Biochemist: Which surface of the target does this binder cover? The target is 40S ribosomal protein S12 from Pentapetalae, and the binder is a 67-residue minibinder.

Target sequence: MSGEGPVVAETPAPAALGEPMDIMTALQLVLKKSLAHGGLVRGLHEGAKAIEKHAAQLCVLAEDCNQPDYLKLVKALCADHNVNLITVPSAKTLGEWAGLCKIDSEGKARKVVGASCVVVKDFGEESEGLHIVQEYVKSH

Starting design: QSLEEALERYAGTDSAALAIALIEFIATEDDPSKVIRVFEKVQKRSRFSPSVAKVFFDLLKEWISRQ

Co-folded model of the target and the binder:
Amino acid sequence: MSGEGPVVAETPAPAALGEPMDIMTALQLVLKKSLAHGGLVRGLHEGAKAIEKHAAQLCVLAEDCNQPDYLKLVKALCADHNVNLITVPSAKTLGEWAGLCKIDSEGKARKVVGASCVVVKDFGEESEGLHIVQEYVKSH
Amino acid sequence: QSLEEALERYAGTDSAALAIALIEFIATEDDPSKVIRVFEKVQKRSRFSPSVAKVFFDLLKEWISRQ
């Protein structure tokens, strides 16, 4: 036992070697904290509205969306409204990170619903993951 | 009638909501005359940014090319 709190599904291990938590692990933690804080918007329609209303701090898109025109639209909206954007490979993974799943008694994610678009309105508590994501979007 | 009601719903709306509705319409519509007419009405009734307008132009162009 490494001093972790309650068991959570698919929780990434803390970065053991200091600085280089990888960007996907950092993103997962950022989304988890935003969800817990009530600052996470899930879905294309609600995400697009948040971007247009200048309420979005970060937009996350899944590259495996079966309608690539949605991706083109959201990318254009982010550019127009100066919203930072990160893409991830899988809508299933993004849905799990955004809490669109059931957590069973063993702490595993079940019934994952994919999400093509997730928007952070409020990051919640600062974290090393947040700093990594923020540095990532500056350089990319 | 149903099409006209959808266009009225989106008239004066923010460009993102209209753009999403148009993408969904294009995914299900096969009639080129109707598609072009809808695009023209949306273009006249909305104020798309250059970036969003380019998404629409590319969407229409790709749709036409696959007909």
């Amino acid at each position: 036992m490494s001093g972790e709190g309650p068991v959570v599904a698919e929780t990434p291990a803390p970065a053991a070697l200091g600085e280089p938590m990888d960007i996907m692990t950092a993103l997962q933690l950022v989304l988890k904290k935003s969800l817990a804080h009530g600052g996470l918007v899930r879905g294309l329609h609600e995400g697009a509205k948040a971007i247009e209303k200048h309420a979005a701090q970060l937009c996350v898109l899944a590259e495996d969306c079966n309608q690539p025109d949605y991706l083109k639209l959201v990318k254009a909206l982010c550019a127009d409204h100066n919203v930072n954007l990160i893409t991830v490979p899988s809508a299933k993974t993004l849905g799990e990170w955004a809490g669109l799943c059931k957590i069973d008694s063993e702490g595993k994610a079940r019934k994952v619903v994919g999400a093509s678009c997730v928007v952070v309105k409020d990051f919640g508590e600062e974290s090393e993951g947040l700093h990594i994501v923020q540095e990532y979007v500056k350089s990319h | 009638q149903s099409l006209e009601e959808a266009l009225e719903r989106y008239a004066g709306t923010d460009s993102a909501a209209l753009a999403i509705a148009l993408i969904e319409f294009i995914a299900t519509e096969d009639d080129p005359s109707k598609v072009i007419r809808v695009f023209e009405k949306v273009q006249k009734r909305s104020r798309f940014s250059p970036s969003v307008a380019k998404v629409f132009f590319d969407l229409l162009k790709e749709w036409i090319s696959r007909q």

Structural biologist: A mostly helical patch. Target L44, A48, Y70 and L73 offer nonpolar surface, alongside polar H45 and charged E52, D69, K72 and D80. The binder meets it mainly with helices 2 and 4. Every structure and binding outcome here comes from computation, not measurement.

Biochemist: The starting sequence is our working design. The first step combines A19R, V55Y and L59F. Binder A19 touches target L73, V55 touches K72 and L73, and L59 touches D69. Which version binds more strongly?

Structural biologist: The working design, by a wide predicted margin. The variant has no reliable placement on the target. All three side chains grow, so crowding is plausible, but no single mutation can be blamed.

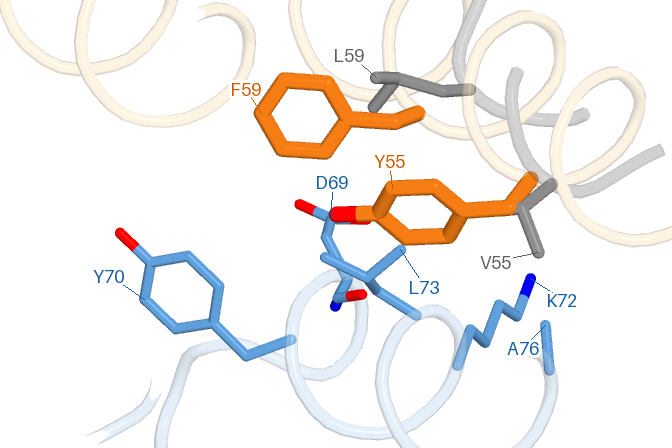
V55Y and L59F near target D69, K72 and L73, with old side chains gray, new ones orange and target residues blue. Here and below, any dashes link polar atoms that lie close in one sampled model; the description keeps to bonds found in a majority of the models.

Biochemist: Binder S49, in a loop, hydrogen-bonds to target D80. Should I expect S49N to change binding?

Structural biologist: Yes, for the worse, as modelled, and the pose becomes uncertain. Asparagine can donate hydrogen bonds too, so serine's shorter reach may be what suits this carboxylate.

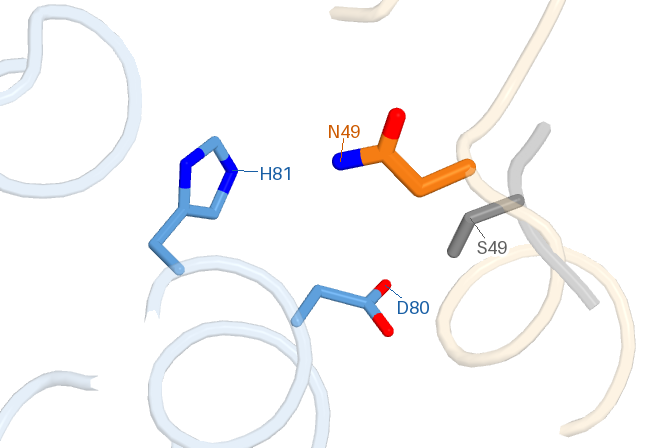
S49N beside target D80 and H81.

Biochemist: Now I20D, E24L and S51I. Binder I20 rests on target L44 and H45, E24 lies against Y70 and hydrogen-bonds to it, and S51 hydrogen-bonds to D80. Keep or drop?

Structural biologist: Drop it; predicted binding falls steeply, with no dependable pose. The step puts a charge on a nonpolar contact and removes hydrogen-bonding groups, and any of that could contribute.

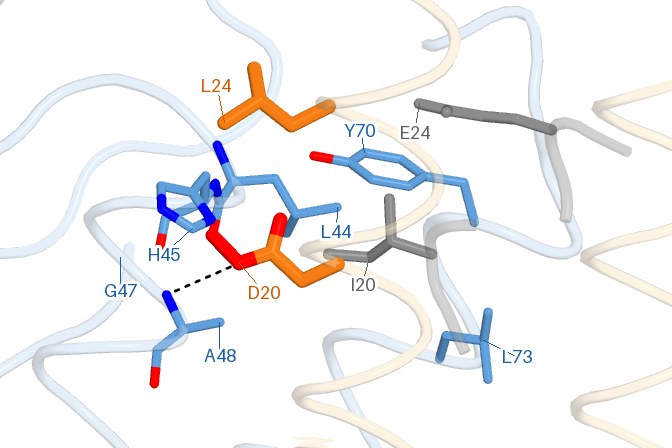
I20D and E24L near target L44, H45 and Y70.

Biochemist: Binder I23, in helix 2, nestles among target Q67, D69, Y70 and L73. How does I23S rank against the working design?

Structural biologist: Far below it in predicted binding, with no settled placement. Small, polar serine probably leaves empty the space isoleucine fills against Y70 and L73.

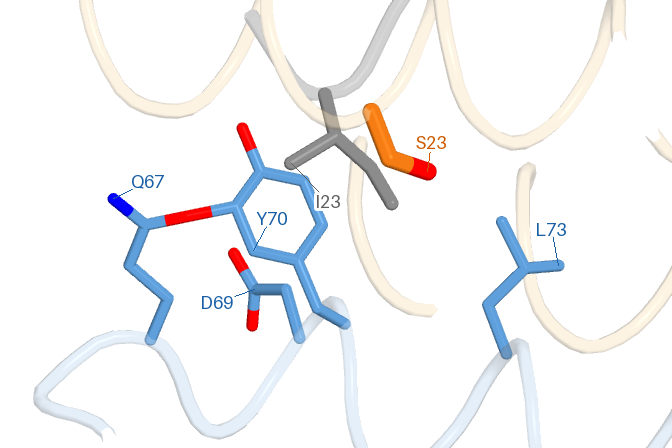
I23S amid target Q67, D69, Y70 and L73.

Biochemist: Back to binder I20, against target L44 and H45. Does I20L leave binding intact or change it?

Structural biologist: It leaves predicted binding about the same. Leucine holds those contacts and adds Y70 and L73, while binder I23 loses Q67 and E24 no longer lies against Y70. Gains and losses may cancel. The working design retains isoleucine.

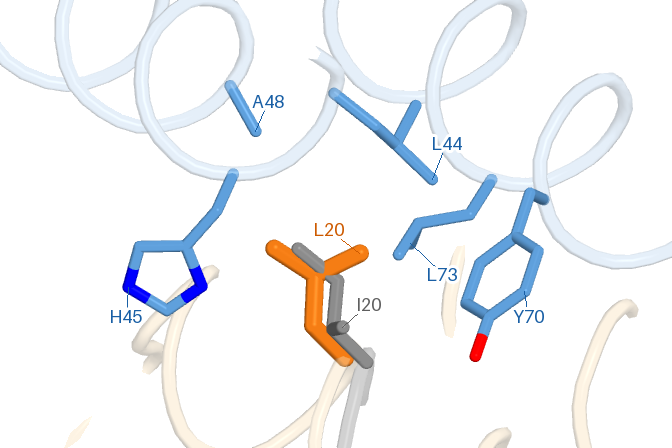
I20L with target L44, H45, Y70 and L73.

Biochemist: Next come I23V, S51N and V55E, replacing the binder residue between target Q67, D69, Y70 and L73, a hydrogen-bond partner of D80, and the valine on K72 and L73. Would you keep them?

Structural biologist: No, computed binding suffers badly, and the binding mode is unresolved. Valine may underfill its site, asparagine may misalign with D80, or glutamate may sit poorly beside L73. The step cannot separate these.

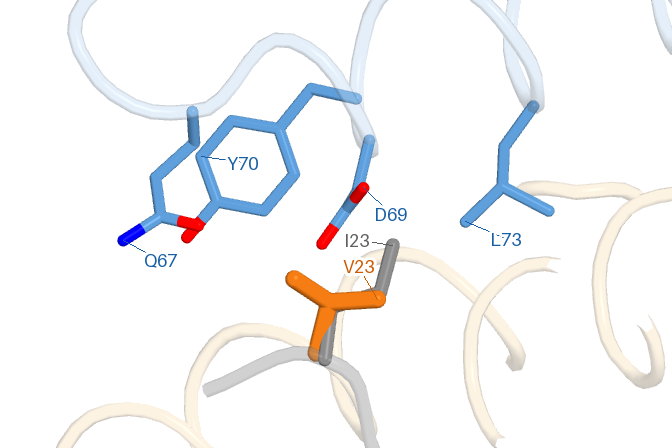
I23V facing target Q67, D69, Y70 and L73.

Biochemist: What about I20T, again at the contact with target L44 and H45? Which is stronger, variant or working design?

Structural biologist: The working design is predicted to be much stronger, and the variant finds no convincing pose. Threonine branches like isoleucine but is smaller and polar. Since leucine is tolerated, nonpolar bulk seems to matter more than branching.

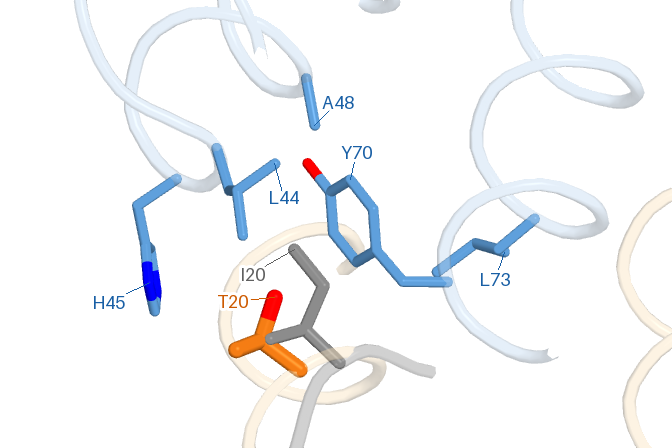
I20T near target L44, H45 and A48.

Biochemist: Binder V52, in helix 4, leans on target L73. Should V52A change binding?

Structural biologist: Yes, the prediction is sharply worse, with no trustworthy placement. Alanine likely cannot reach far enough to cover L73, though it could also loosen the binder's own core.

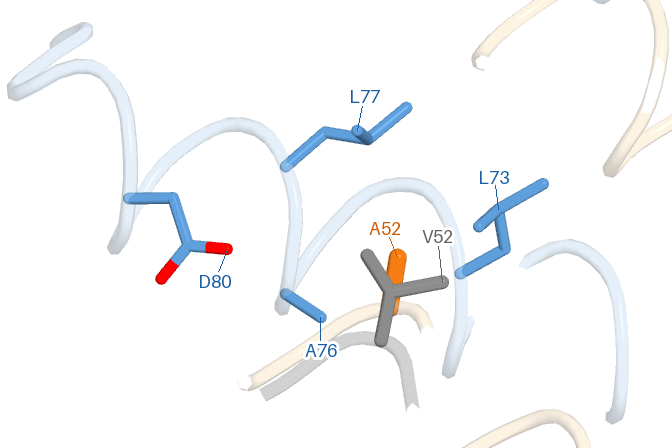
V52A near target L73, A76 and L77.

Biochemist: Take A16E, A17H and E24W together. Binder A16 touches target A48 and E52, with a backbone hydrogen bond to E52. A17 has no steady partner, and E24 bonds to Y70. Keep or drop?

Structural biologist: Drop it; expected binding is far weaker, and the pose is undetermined. A glutamate beside E52 could be repelled, and tryptophan removes the carboxylate that bonds to Y70, but neither is tested alone.

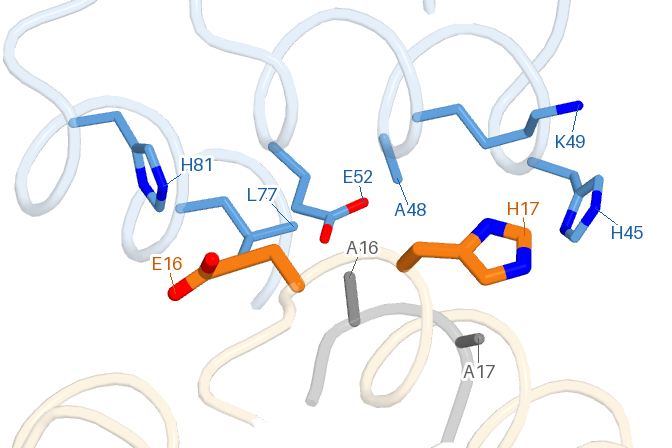
A16E and A17H near target H45, A48, K49 and E52.

Biochemist: Binder L59, in helix 4, sits against target D69. Rank L59I against the working design.

Structural biologist: The variant appears stronger in the prediction and becomes the working design. Isoleucine touches the same D69, so the contacts don't explain the gain.

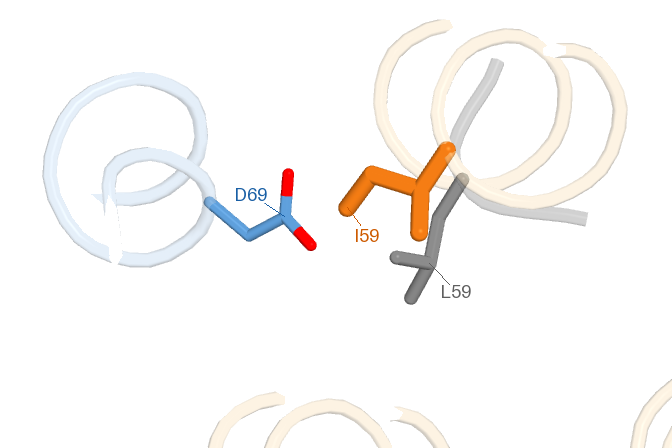
L59I next to target D69.

Biochemist: In that design, binder A16 touches target A48 and its backbone bonds to E52. Does A16G leave binding intact?

Structural biologist: No, modelled binding is much worse. The backbone bond survives, but the A48 contact goes. Elsewhere, binder I23 loses Q67, V52 loses L73, and E24 loses its hydrogen bond to Y70, although I20 gains Y70 and V55 gains L73. Alanine's methyl probably seats helix 2, and glycine also tends to destabilize helices. Alanine stays.

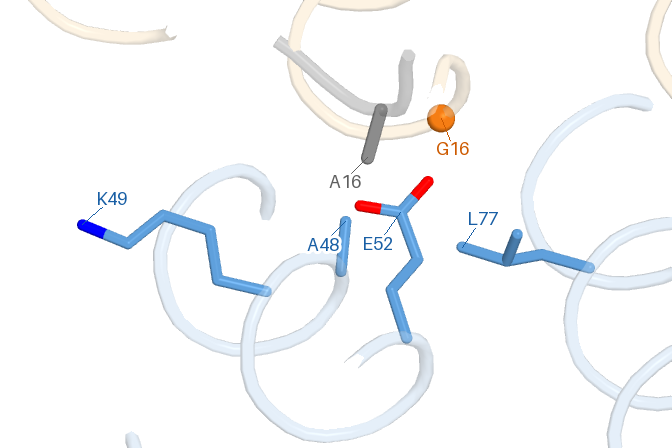
A16G near target A48 and E52.

Biochemist: Its neighbour, binder A17, only grazes target H45. Would you keep A17L or drop it?

Structural biologist: Keep it; predicted binding improves. Leucine lies against H45 and K49, and binder D14 gains a salt bridge with target K53. The longer side chain likely covers the histidine ring and lysine's hydrocarbon stem, which alanine hardly reaches.

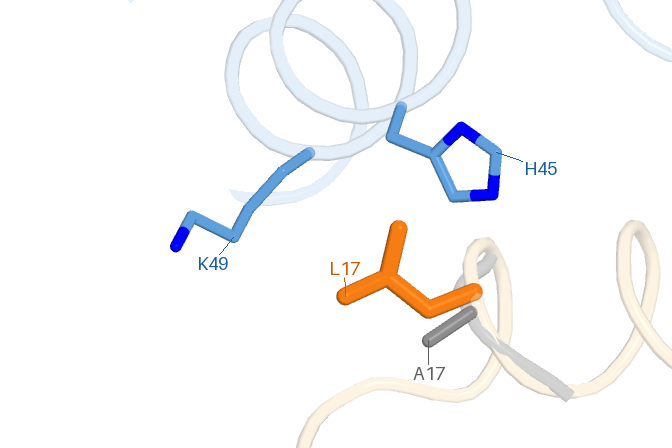
A17L beside target H45 and K49.

Biochemist: Now S15P, T28R and D58E. Binder S15 hydrogen-bonds to target E52 through both backbone and side chain, while T28 and D58 have no lasting target contact. Which version is stronger?

Structural biologist: The variant is predicted to be, so all three carry forward. P15 rests against E52 without those hydrogen bonds, and R28 and E58 still have no steady target partner. Proline may stiffen the start of helix 2, and arginine and glutamate generally favor helices more than the residues they replace. The credit belongs to the set.

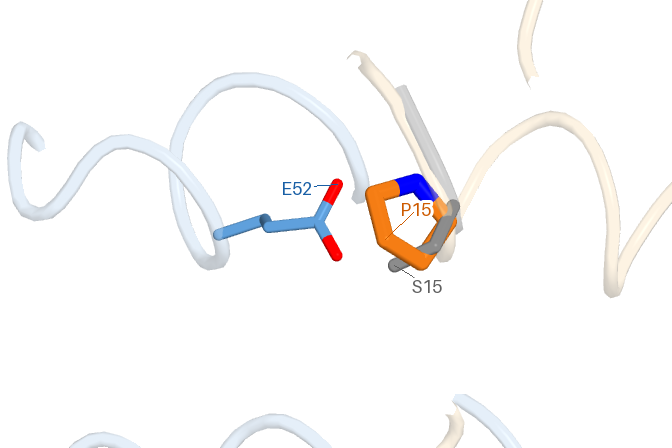
S15P against target E52.

Biochemist: Then A19N, E24Q and E62Q. Binder A19 touches target L73, E24 bonds to Y70, and E62 forms a salt bridge with K72 while lying near the like-charged D69. Should I expect a change?

Structural biologist: Yes, a large predicted loss, with no credible pose, so the step is discarded. Polar asparagine may suit L73 poorly, and the glutamines give up charges that could support the Y70 and K72 interactions. Their separate effects are unknown.

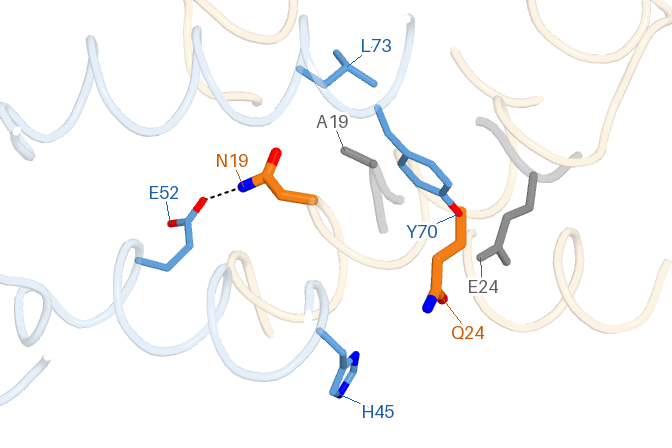
E24Q and A19N near target Y70 and L73.

Biochemist: Consider D14S, L17I and V55T. Binder D14 pairs with target K53 but sits close to acidic E52, L17 covers H45 and K49, and V55 touches K72. Keep or drop?

Structural biologist: Drop it; computed binding declines heavily. S14 hydrogen-bonds to E52, while I17 and T55 retain their predecessors' partners. However, the K53 salt bridge goes, as do binder T13's backbone bond to K53 and P15's contact with E52. That loop may lose its anchoring, though no mutation is isolated.

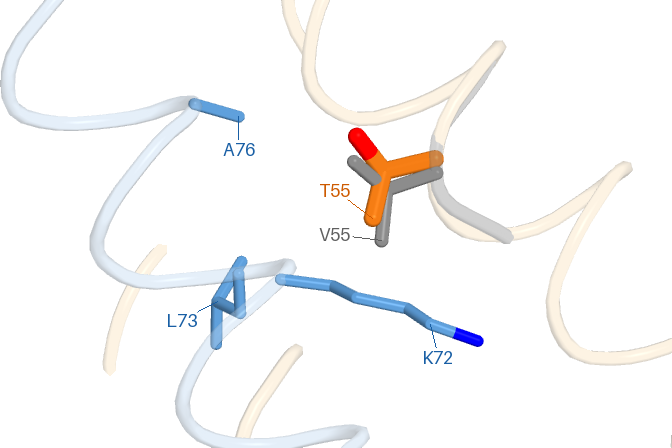
V55T near target K72, L73 and A76.

Biochemist: Binder A27, in helix 2, just brushes target Q67. How does A27G rank against the working design?

Structural biologist: The working design is predicted to bind far more strongly. Glycine has no steady target contact, and binder E24 loses its hydrogen bond to Y70. So faint a contact with Q67 hardly explains the drop; a more flexible helix might.

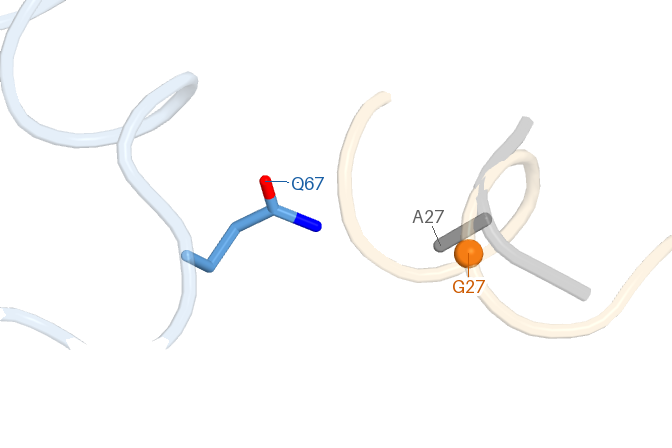
A27G near target Q67.

Biochemist: Which design comes out best overall?

Structural biologist: The one carrying S15P, A17L, T28R, D58E and L59I. Its predicted binding is far better than the start's, and its interface is modelled with confidence.

Final design: QSLEEALERYAGTDPALLAIALIEFIAREDDPSKVIRVFEKVQKRSRFSPSVAKVFFEILKEWISRQ

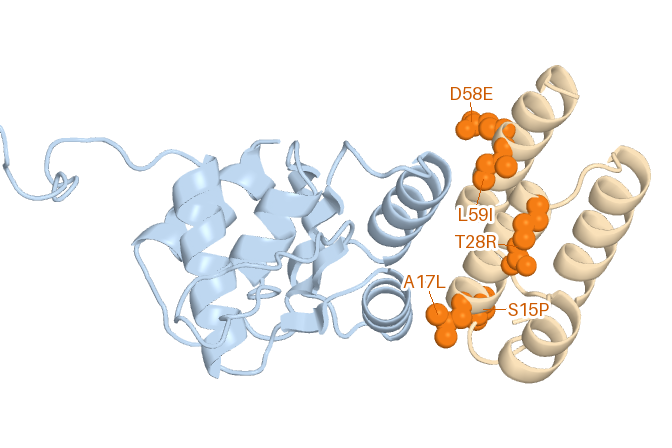
The final complex, with the target pale blue, the binder pale orange and side chains that differ from the start as orange spheres.

Biochemist: So what does this target want from a binder?

Structural biologist: The predictions favor a nonpolar centre with closely fitted side chains. That means isoleucine or leucine at binder position 20 against target L44 and H45, isoleucine at 23 against Y70 and L73, valine at 52 on L73, and alanine at 16 against A48. Leucine at 17 extends the cover to H45 and K49, and isoleucine is preferred to leucine at 59, beside D69.

Around that centre, they favor serine at binder 49 for target D80. The best design also pairs binder S51 with D80, E24 with Y70, D14 with K53 and E62 with K72, and retains A19 on L73 and V55 on K72. Those binder residues change only in combinations, so their individual importance is less certain, as is that of P15, R28 and E58.

The predictions argue against small polar residues at binder 20 or 23, shrinking 52 to alanine, asparagine at 49, and glycine at 16 or 27 in helix 2.